Mutating a minibinder against MsrB

The starting design is a 63-residue minibinder with no well-defined position on its target, peptide methionine sulfoxide reductase MsrB. All structures and binding effects here are computed, and none is measured.

Target sequence: MGRKVVKSEEEWRKELDPEQYRVLRKKGTEAPFTGRYHGSRDPGTYVCAGCGRELFLSEDKFDSGCGWPSFSRPAGEVEEQEDLSHGMARTEVLCPDCGGHLGHVFDDGPRPTGLRYCINSASLRFKPRK

Starting design: QKKYRIKFDNKKREREFEKAVREIEKKRKELSKDELKELLKRKLEEYGFPPFNIQHIIYVVLR

In silico complex, binder last:
């Protein structure tokens, strides 16, 4: 309730490939260094693979060396919530429009934001800037 | 030590992290950064940390 984009899990399974579904809808994490975008530097916009909402800009992407796409800030708003799974307290990042799991944000990022949005490639689709 | 901003939800994981970091600190002057990353990775794998937690820890400790 309160989401701009609401679909059944059956609809999501039909629209998303299995890895996108596992990440966006079941909160999976792709293996490090395997995602399409972890090393990408192309200019453009990263949108939610589920619903198309603009989430991150290439200008805010940086190389963290950790194995996932990393961004210093979102393009607009993202949803955040506490995640206590897997033995560490982390802050989960969600697409505000569809609720899709994107990844986590940490306060160990580069200046000026100090933030590192560690995001699964499988949760994103890239729109190149012409 | 609490110089790293990593929060654990149980004491066992916290103690395992601290032990691994102490081993890294003993070797900082002897090993390259890449060698330290590999050593830290192996120690955390021995404790059963998931890969995404291992990469987070390496980034924070050895950046």

Each variant is made from the running best and compared with it, beginning with the starting design.

Q: Binder His56, in helix 3, has no reliable contacts. Could you tell me whether the His56Asn variant loses or gains predicted affinity?

A: Neither gain nor loss is predicted. The smaller amide leaves the binder's placement uncertain, and the mutation is not kept.

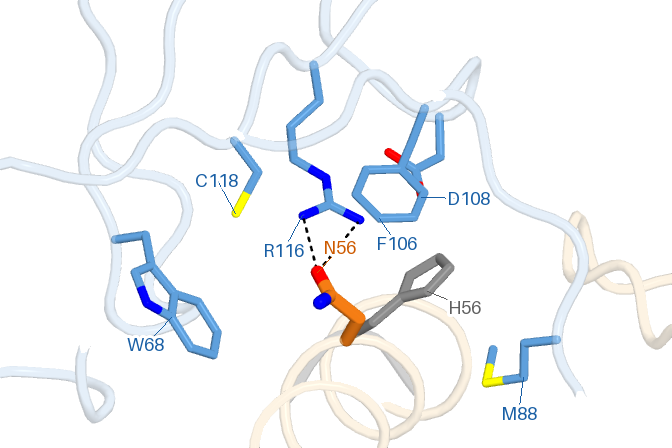
His56Asn, with the old side chain gray, the new one orange, and target residues including Phe106 and Arg116 blue. Only one of the repeated predictions is pictured each time, with dashes for its possible hydrogen bonds; only those that persist from model to model count as bonds in the text.

Q: Binder Asn53 and Gln55, in helix 3, have no clear partners. Is Asn53His with Gln55Phe a predicted gain-of-affinity pair?

A: No, computed affinity is about unchanged. Adding these rings yields no definite docking, and neither is kept.

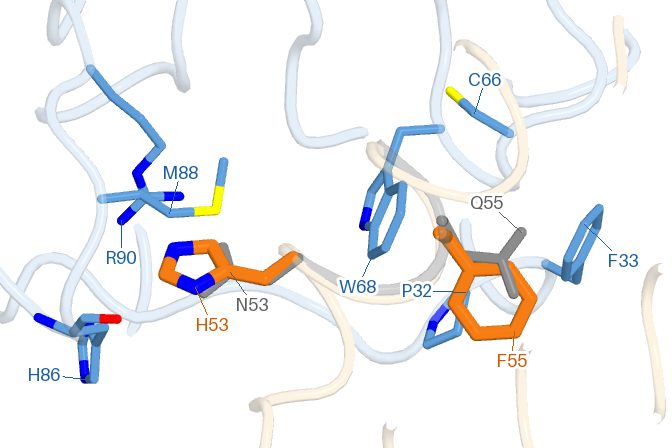
Asn53His and Gln55Phe, with target Pro32, Trp68, Met88 and Arg90.

Q: Binder Phe8 is a loop residue whose contacts are uncertain. Does Phe8Tyr make the design a weaker predicted binder?

A: No, predicted binding is much the same. The complex remains ill-defined with the added hydroxyl, and Phe8 stays.

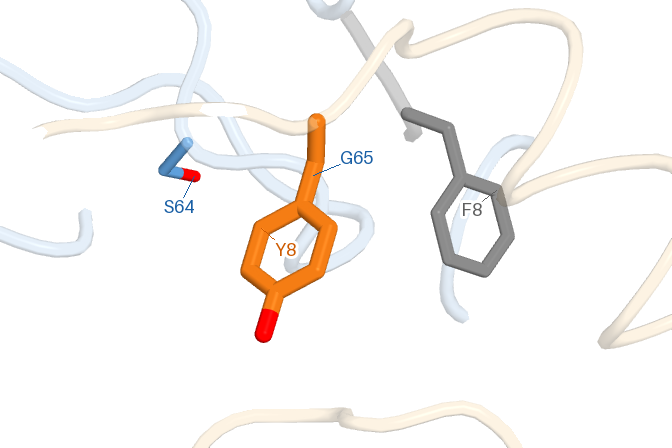
Phe8Tyr with target Ser64 and Gly65, the old binder overlaid on the new pose.

Q: Binder Arg13, in helix 1, has no established partner. Could you say whether the binder is expected to attach better after Arg13His?

A: No, it is expected to attach about as before. The shorter, mostly neutral side chain settles no position, so Arg13 stays.

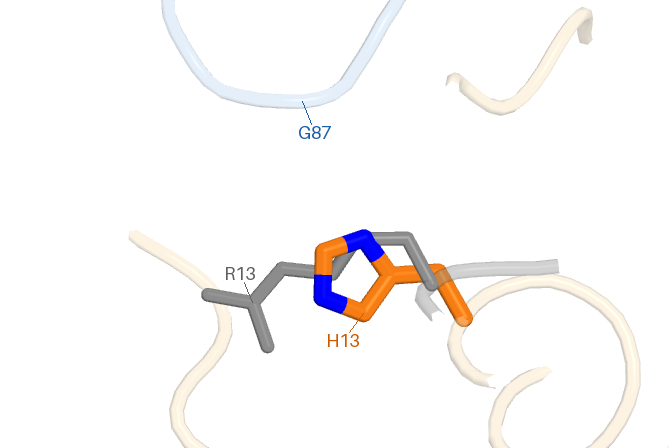
Arg13His, with target Gly87.

Q: Binder Asn53 has no dependable contacts from its place in helix 3. Does the Asn53Phe variant lose or gain predicted affinity?

A: Neither, in the prediction. Trading an amide for a hydrophobic ring leaves the docking unresolved, and the variant is set aside.

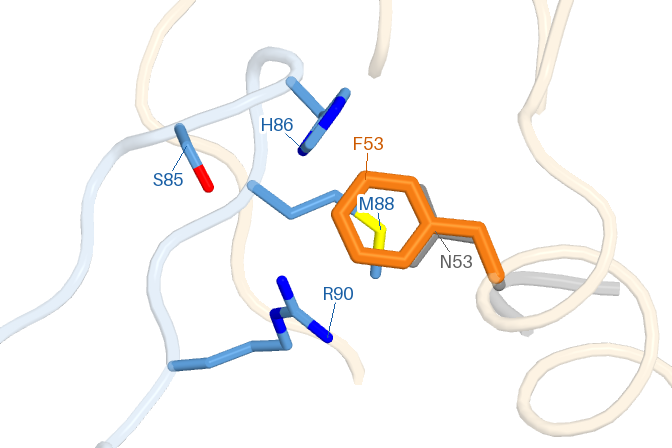
Asn53Phe, with target His86, Met88 and Arg90.

Q: The partners of binder His56 in helix 3 are unknown. Is His56Trp a predicted gain-of-affinity mutation?

A: No, modelled affinity hardly moves. The large indole finds no convincing site, and the running best stands.

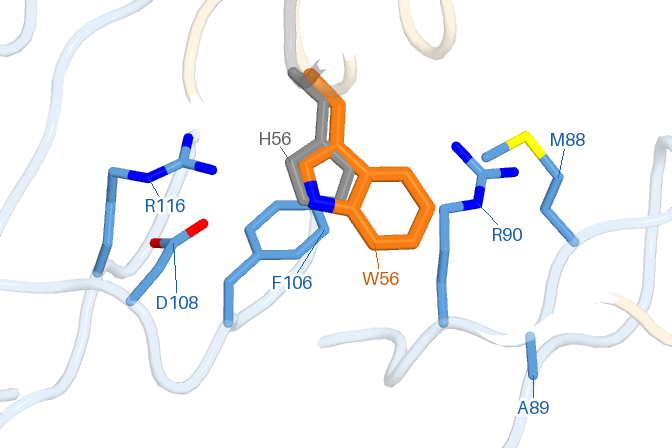
His56Trp, with target Met88, Phe106 and Arg116.

Q: Binder Lys7 lies in a loop, without assignable contacts. Does Lys7Asn weaken predicted binding?

A: No, computed binding stays about level. Placement is just as doubtful without the positive charge, and Lys7 remains.

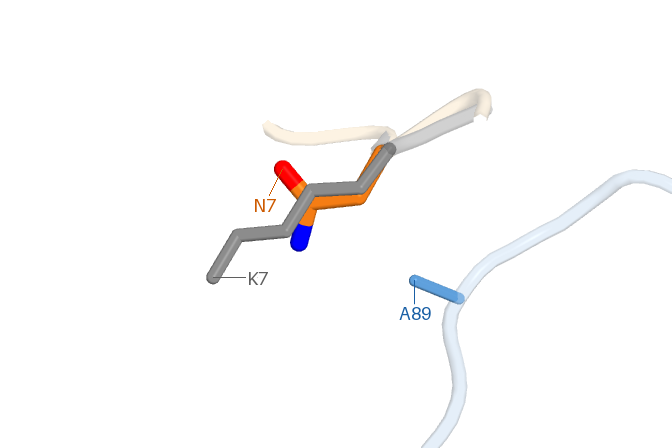
Lys7Asn, with target Ala89.

Q: Neither Lys7 nor Phe8 in the binder's loop has a definite partner. After Lys7Ile with Phe8Leu, is the binder predicted to attach better?

A: No, it is predicted to attach much as before. These aliphatic side chains produce no trustworthy interface, and both are dropped.

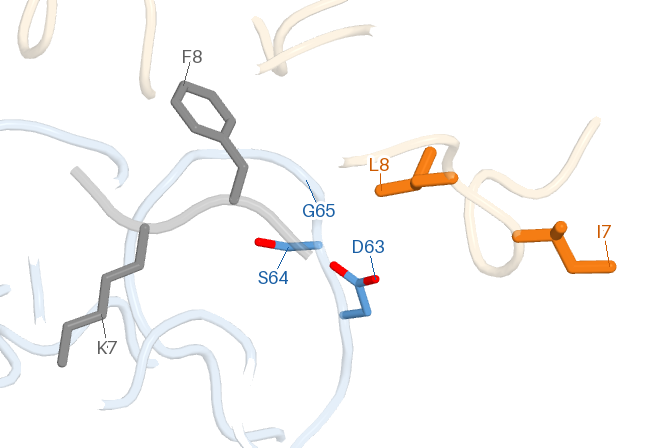
Lys7Ile and Phe8Leu with target Asp63, Ser64 and Gly65, the old binder overlaid on the new pose.

Q: Lys7Asp reverses the charge of binder Lys7, whose contacts are undetermined. Could you tell me whether this variant loses or gains predicted affinity?

A: No real gain or loss is computed. The binder still lacks a clear seat, and the starting design remains the running best.

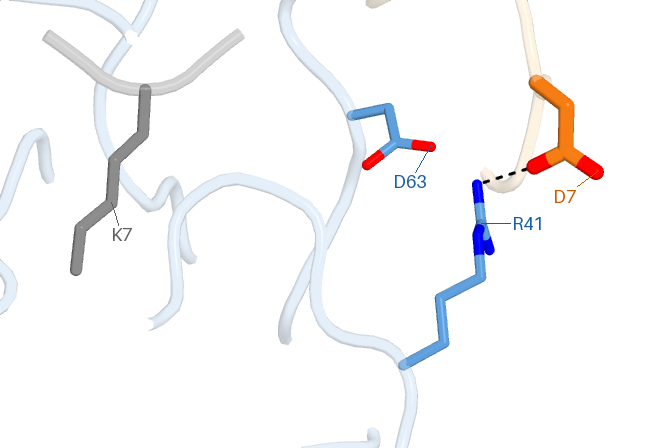
Lys7Asp with target Arg41 and Asp63, the old binder overlaid on the new pose.

Q: Binder Asp9, in the same loop, has no reliable contacts. Is Asp9Ser a predicted gain-of-affinity mutation?

A: Yes, predicted affinity improves greatly, and this variant becomes the running best. The binder now has a defined position. Its Ser9 hydrogen bonds to the backbone of target Leu84 and Met88, rests against Leu84, and forms a main-chain hydrogen bond with target Gly87. A small, neutral hydroxyl probably fits this target loop where a carboxylate would be costly to bury near backbone carbonyls.

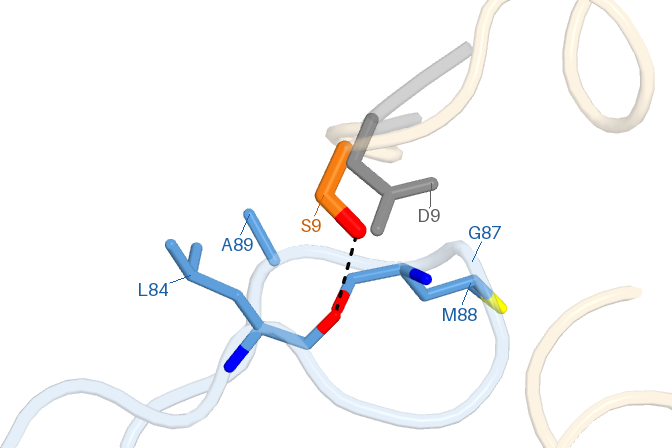
Asp9Ser, with target Leu84, Gly87, Met88 and Ala89.

Q: In helix 3, binder Phe52 lies against target Thr29, Trp68, His86 and Arg90, while binder His56 touches target Phe106 and hydrogen bonds to Arg116. Does Phe52Tyr with His56Asn make the design a weaker predicted binder?

A: No, a stronger one is predicted, and both mutations join the running best. Tyr52 sits against target Thr29, Trp68, His104 and Cys118, hydrogen bonding to the backbone of His104 and Cys118. Asn56 keeps the histidine's contacts.

Elsewhere, binder Ser9 gains packing with target Gly87, binder Arg13 hydrogen bonds to the target's His86 backbone, and binder Asn53 to target Arg90. Binder Asn10 and Pro51 lose contact with target Gly87 and Pro32, respectively. The gain may reflect this general adjustment, and neither mutation can be credited alone.

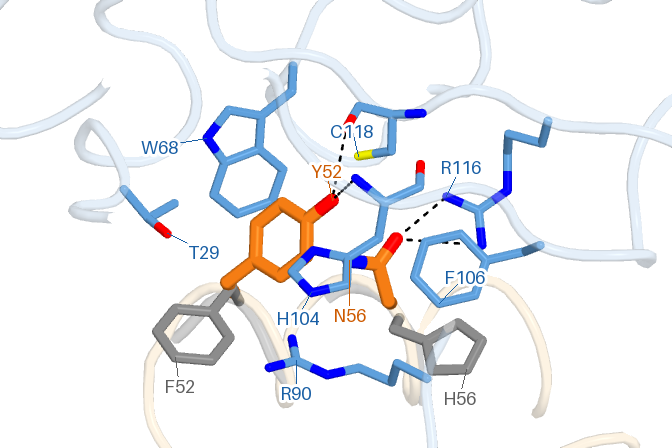
Phe52Tyr and His56Asn, with target Trp68, His104, Phe106, Arg116 and Cys118.

Q: Binder Arg5, in a loop, forms a salt bridge with target Asp107 and hydrogen bonds to its backbone. Binder Gln55, in helix 3, leans on target Pro32 and Trp68. Could you say whether Arg5Asn with Gln55Ile improves predicted attachment?

A: No, the binder is predicted to attach far less well, and the pair is discarded. Ile55 keeps the same neighbours, but Asn5 only grazes Asp107, and binder Tyr52 loses its bond to the target's His104 backbone. The missing salt bridge is a plausible cause, although the branched isoleucine could also disturb how helix 3 sits.

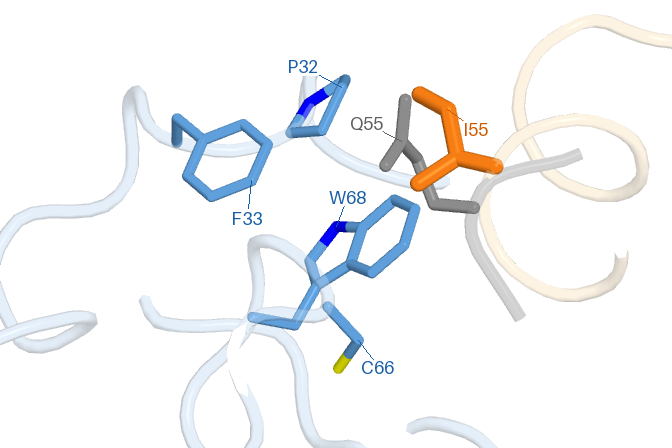
Gln55Ile, with target Pro32, Phe33, Cys66 and Trp68.

Q: Binder Asn53, in helix 3, hydrogen bonds to target Arg90. Does the Asn53Asp variant lose or gain predicted affinity relative to the running best?

A: It gains predicted affinity and is carried forward. Asp53 forms a salt bridge with target Arg90 and rests on Met88. Binder Phe49 also reaches target Met88, and binder Tyr52 adds a hydrogen bond to target His104. Aspartate likely helps by offering arginine an opposite charge with almost no change in shape.

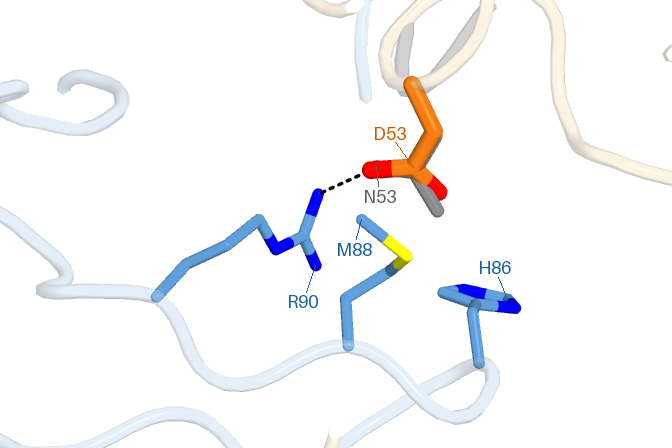
Asn53Asp, with target His86, Met88 and Arg90.

Q: Binder Ile57, in helix 3, just brushes target Met88. Is Ile57Leu a predicted gain-of-affinity mutation?

A: No, it reduces computed affinity, so Ile57 stays. Leu57 settles against target Met88, while binder Phe49 loses its contact there. Leucine may be displacing a more useful aromatic partner for the methionine.

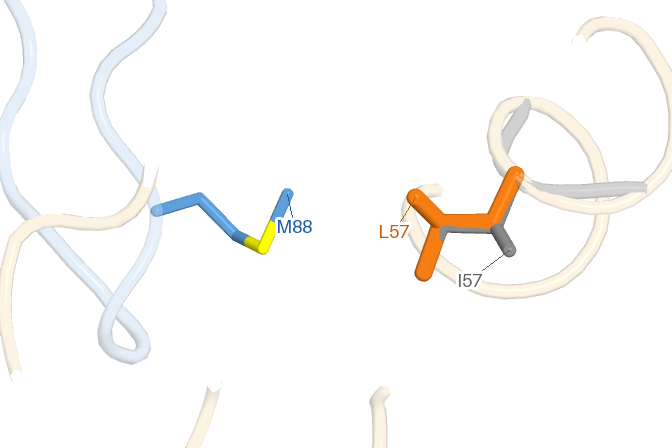
Ile57Leu, with target Met88.

Q: Binder Phe8 rests on target Met88 from its loop, and binder Tyr52 in helix 3 lies among target Thr29, Trp68, His104 and Cys118. Does Phe8Asn with Tyr52Gln make the design a weaker predicted binder?

A: Yes, far weaker in the prediction, and neither mutation is kept. The binder docks differently, with Asn8 making no lasting contact and Gln52 touching target Phe106 instead. Smaller polar side chains presumably cannot replace the rings' packing, but their separate effects are unknown.

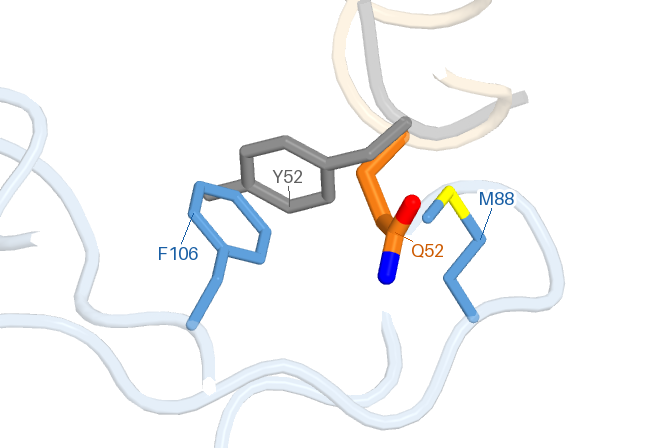
Tyr52Gln with target Met88 and Phe106, the old binder overlaid on the new pose.

Q: Binder Phe8 touches target Met88, and Arg63, in the binder's terminal loop, hydrogen bonds to the backbone of target Asp108. After Phe8Leu with Arg63Trp, is the binder expected to attach better?

A: No, it is expected to attach much less well, and the running best stands. The binder shifts position, and neither new residue holds a steady contact. Another large drop involving Phe8 suggests that its ring matters once the binder has a defined seat, though losing Arg63 could also be responsible.

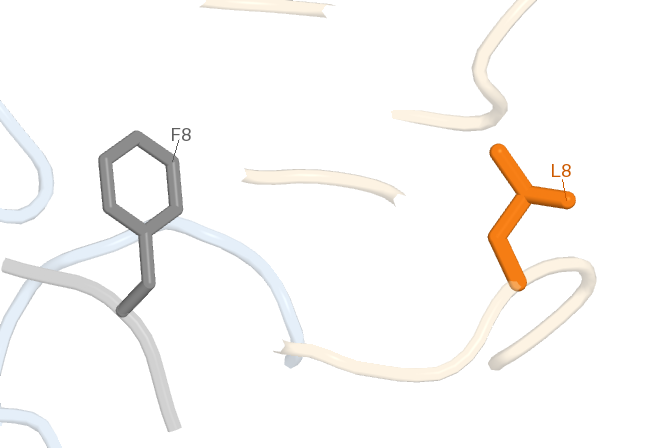
Phe8Leu, with the old binder overlaid on the new pose and no target residue near enough to draw.

Q: Binder Tyr52, in helix 3, touches target Thr29, Trp68, His104 and Cys118, with hydrogen bonds to His104 and Cys118. Could you tell me whether the Tyr52Phe variant loses or gains predicted affinity?

A: Neither is predicted, so Tyr52 stays. Phe52 gives up the hydrogen bonds but keeps those neighbours and adds target Arg90 and Phe106, while binder Val60 loses contact with target Asp108. The ring therefore seems more important than the hydroxyl, perhaps because new packing offsets the lost bonds.

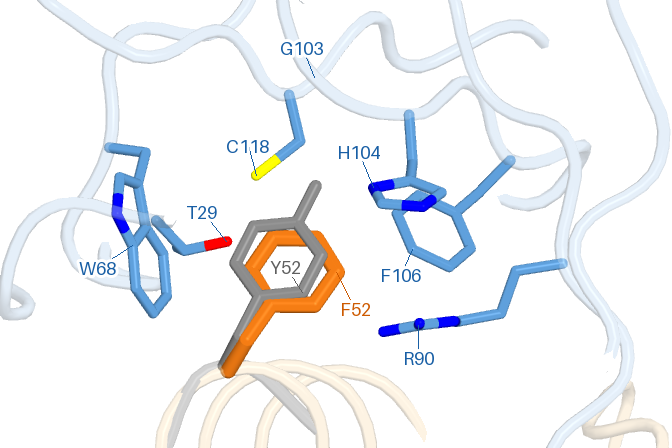
Tyr52Phe, with target Thr29, Trp68, Arg90, His104, Phe106 and Cys118.

The best design overall carries Asp9Ser, Phe52Tyr, Asn53Asp and His56Asn. It is predicted to bind far better than the start, through a confidently modelled interface.

Final design: QKKYRIKFSNKKREREFEKAVREIEKKRKELSKDELKELLKRKLEEYGFPPYDIQNIIYVVLR

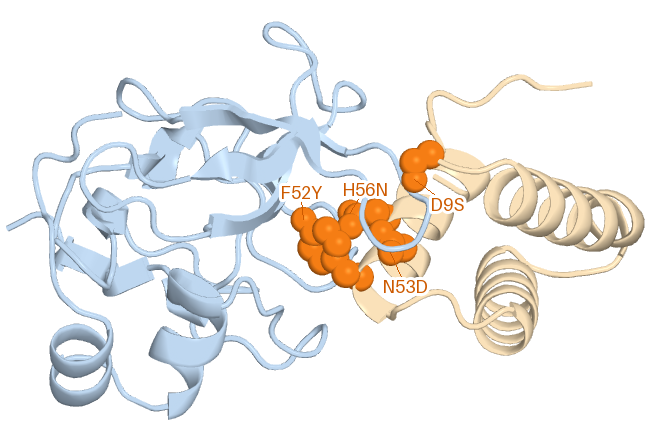
The final complex, with the target pale blue, the binder pale orange, and side chains that differ from the start as orange spheres.

The predictions favor a binder that follows the target's loop from Leu84 to Ala89. The clearest preference is for small, neutral serine over aspartate at binder position 9, bonding to that loop's backbone. Binder Lys7 and Arg13 bond to the same stretch of backbone, while aromatic Phe8 and Phe49 cover target Met88.

On binder helix 3, they favor an aromatic ring at 52, tyrosine or phenylalanine, beside target Trp68, and a negative charge at 53 facing target Arg90. Polar Asn56 suits target Phe106 and Arg116, although its own contribution is unproven.

They argue against leucine at binder position 57, and against the paired mutations that replace Arg5 and Gln55, Phe8 and Tyr52, or Phe8 and Arg63. Mutations that look neutral before the binder has a defined position say little about what this interface tolerates.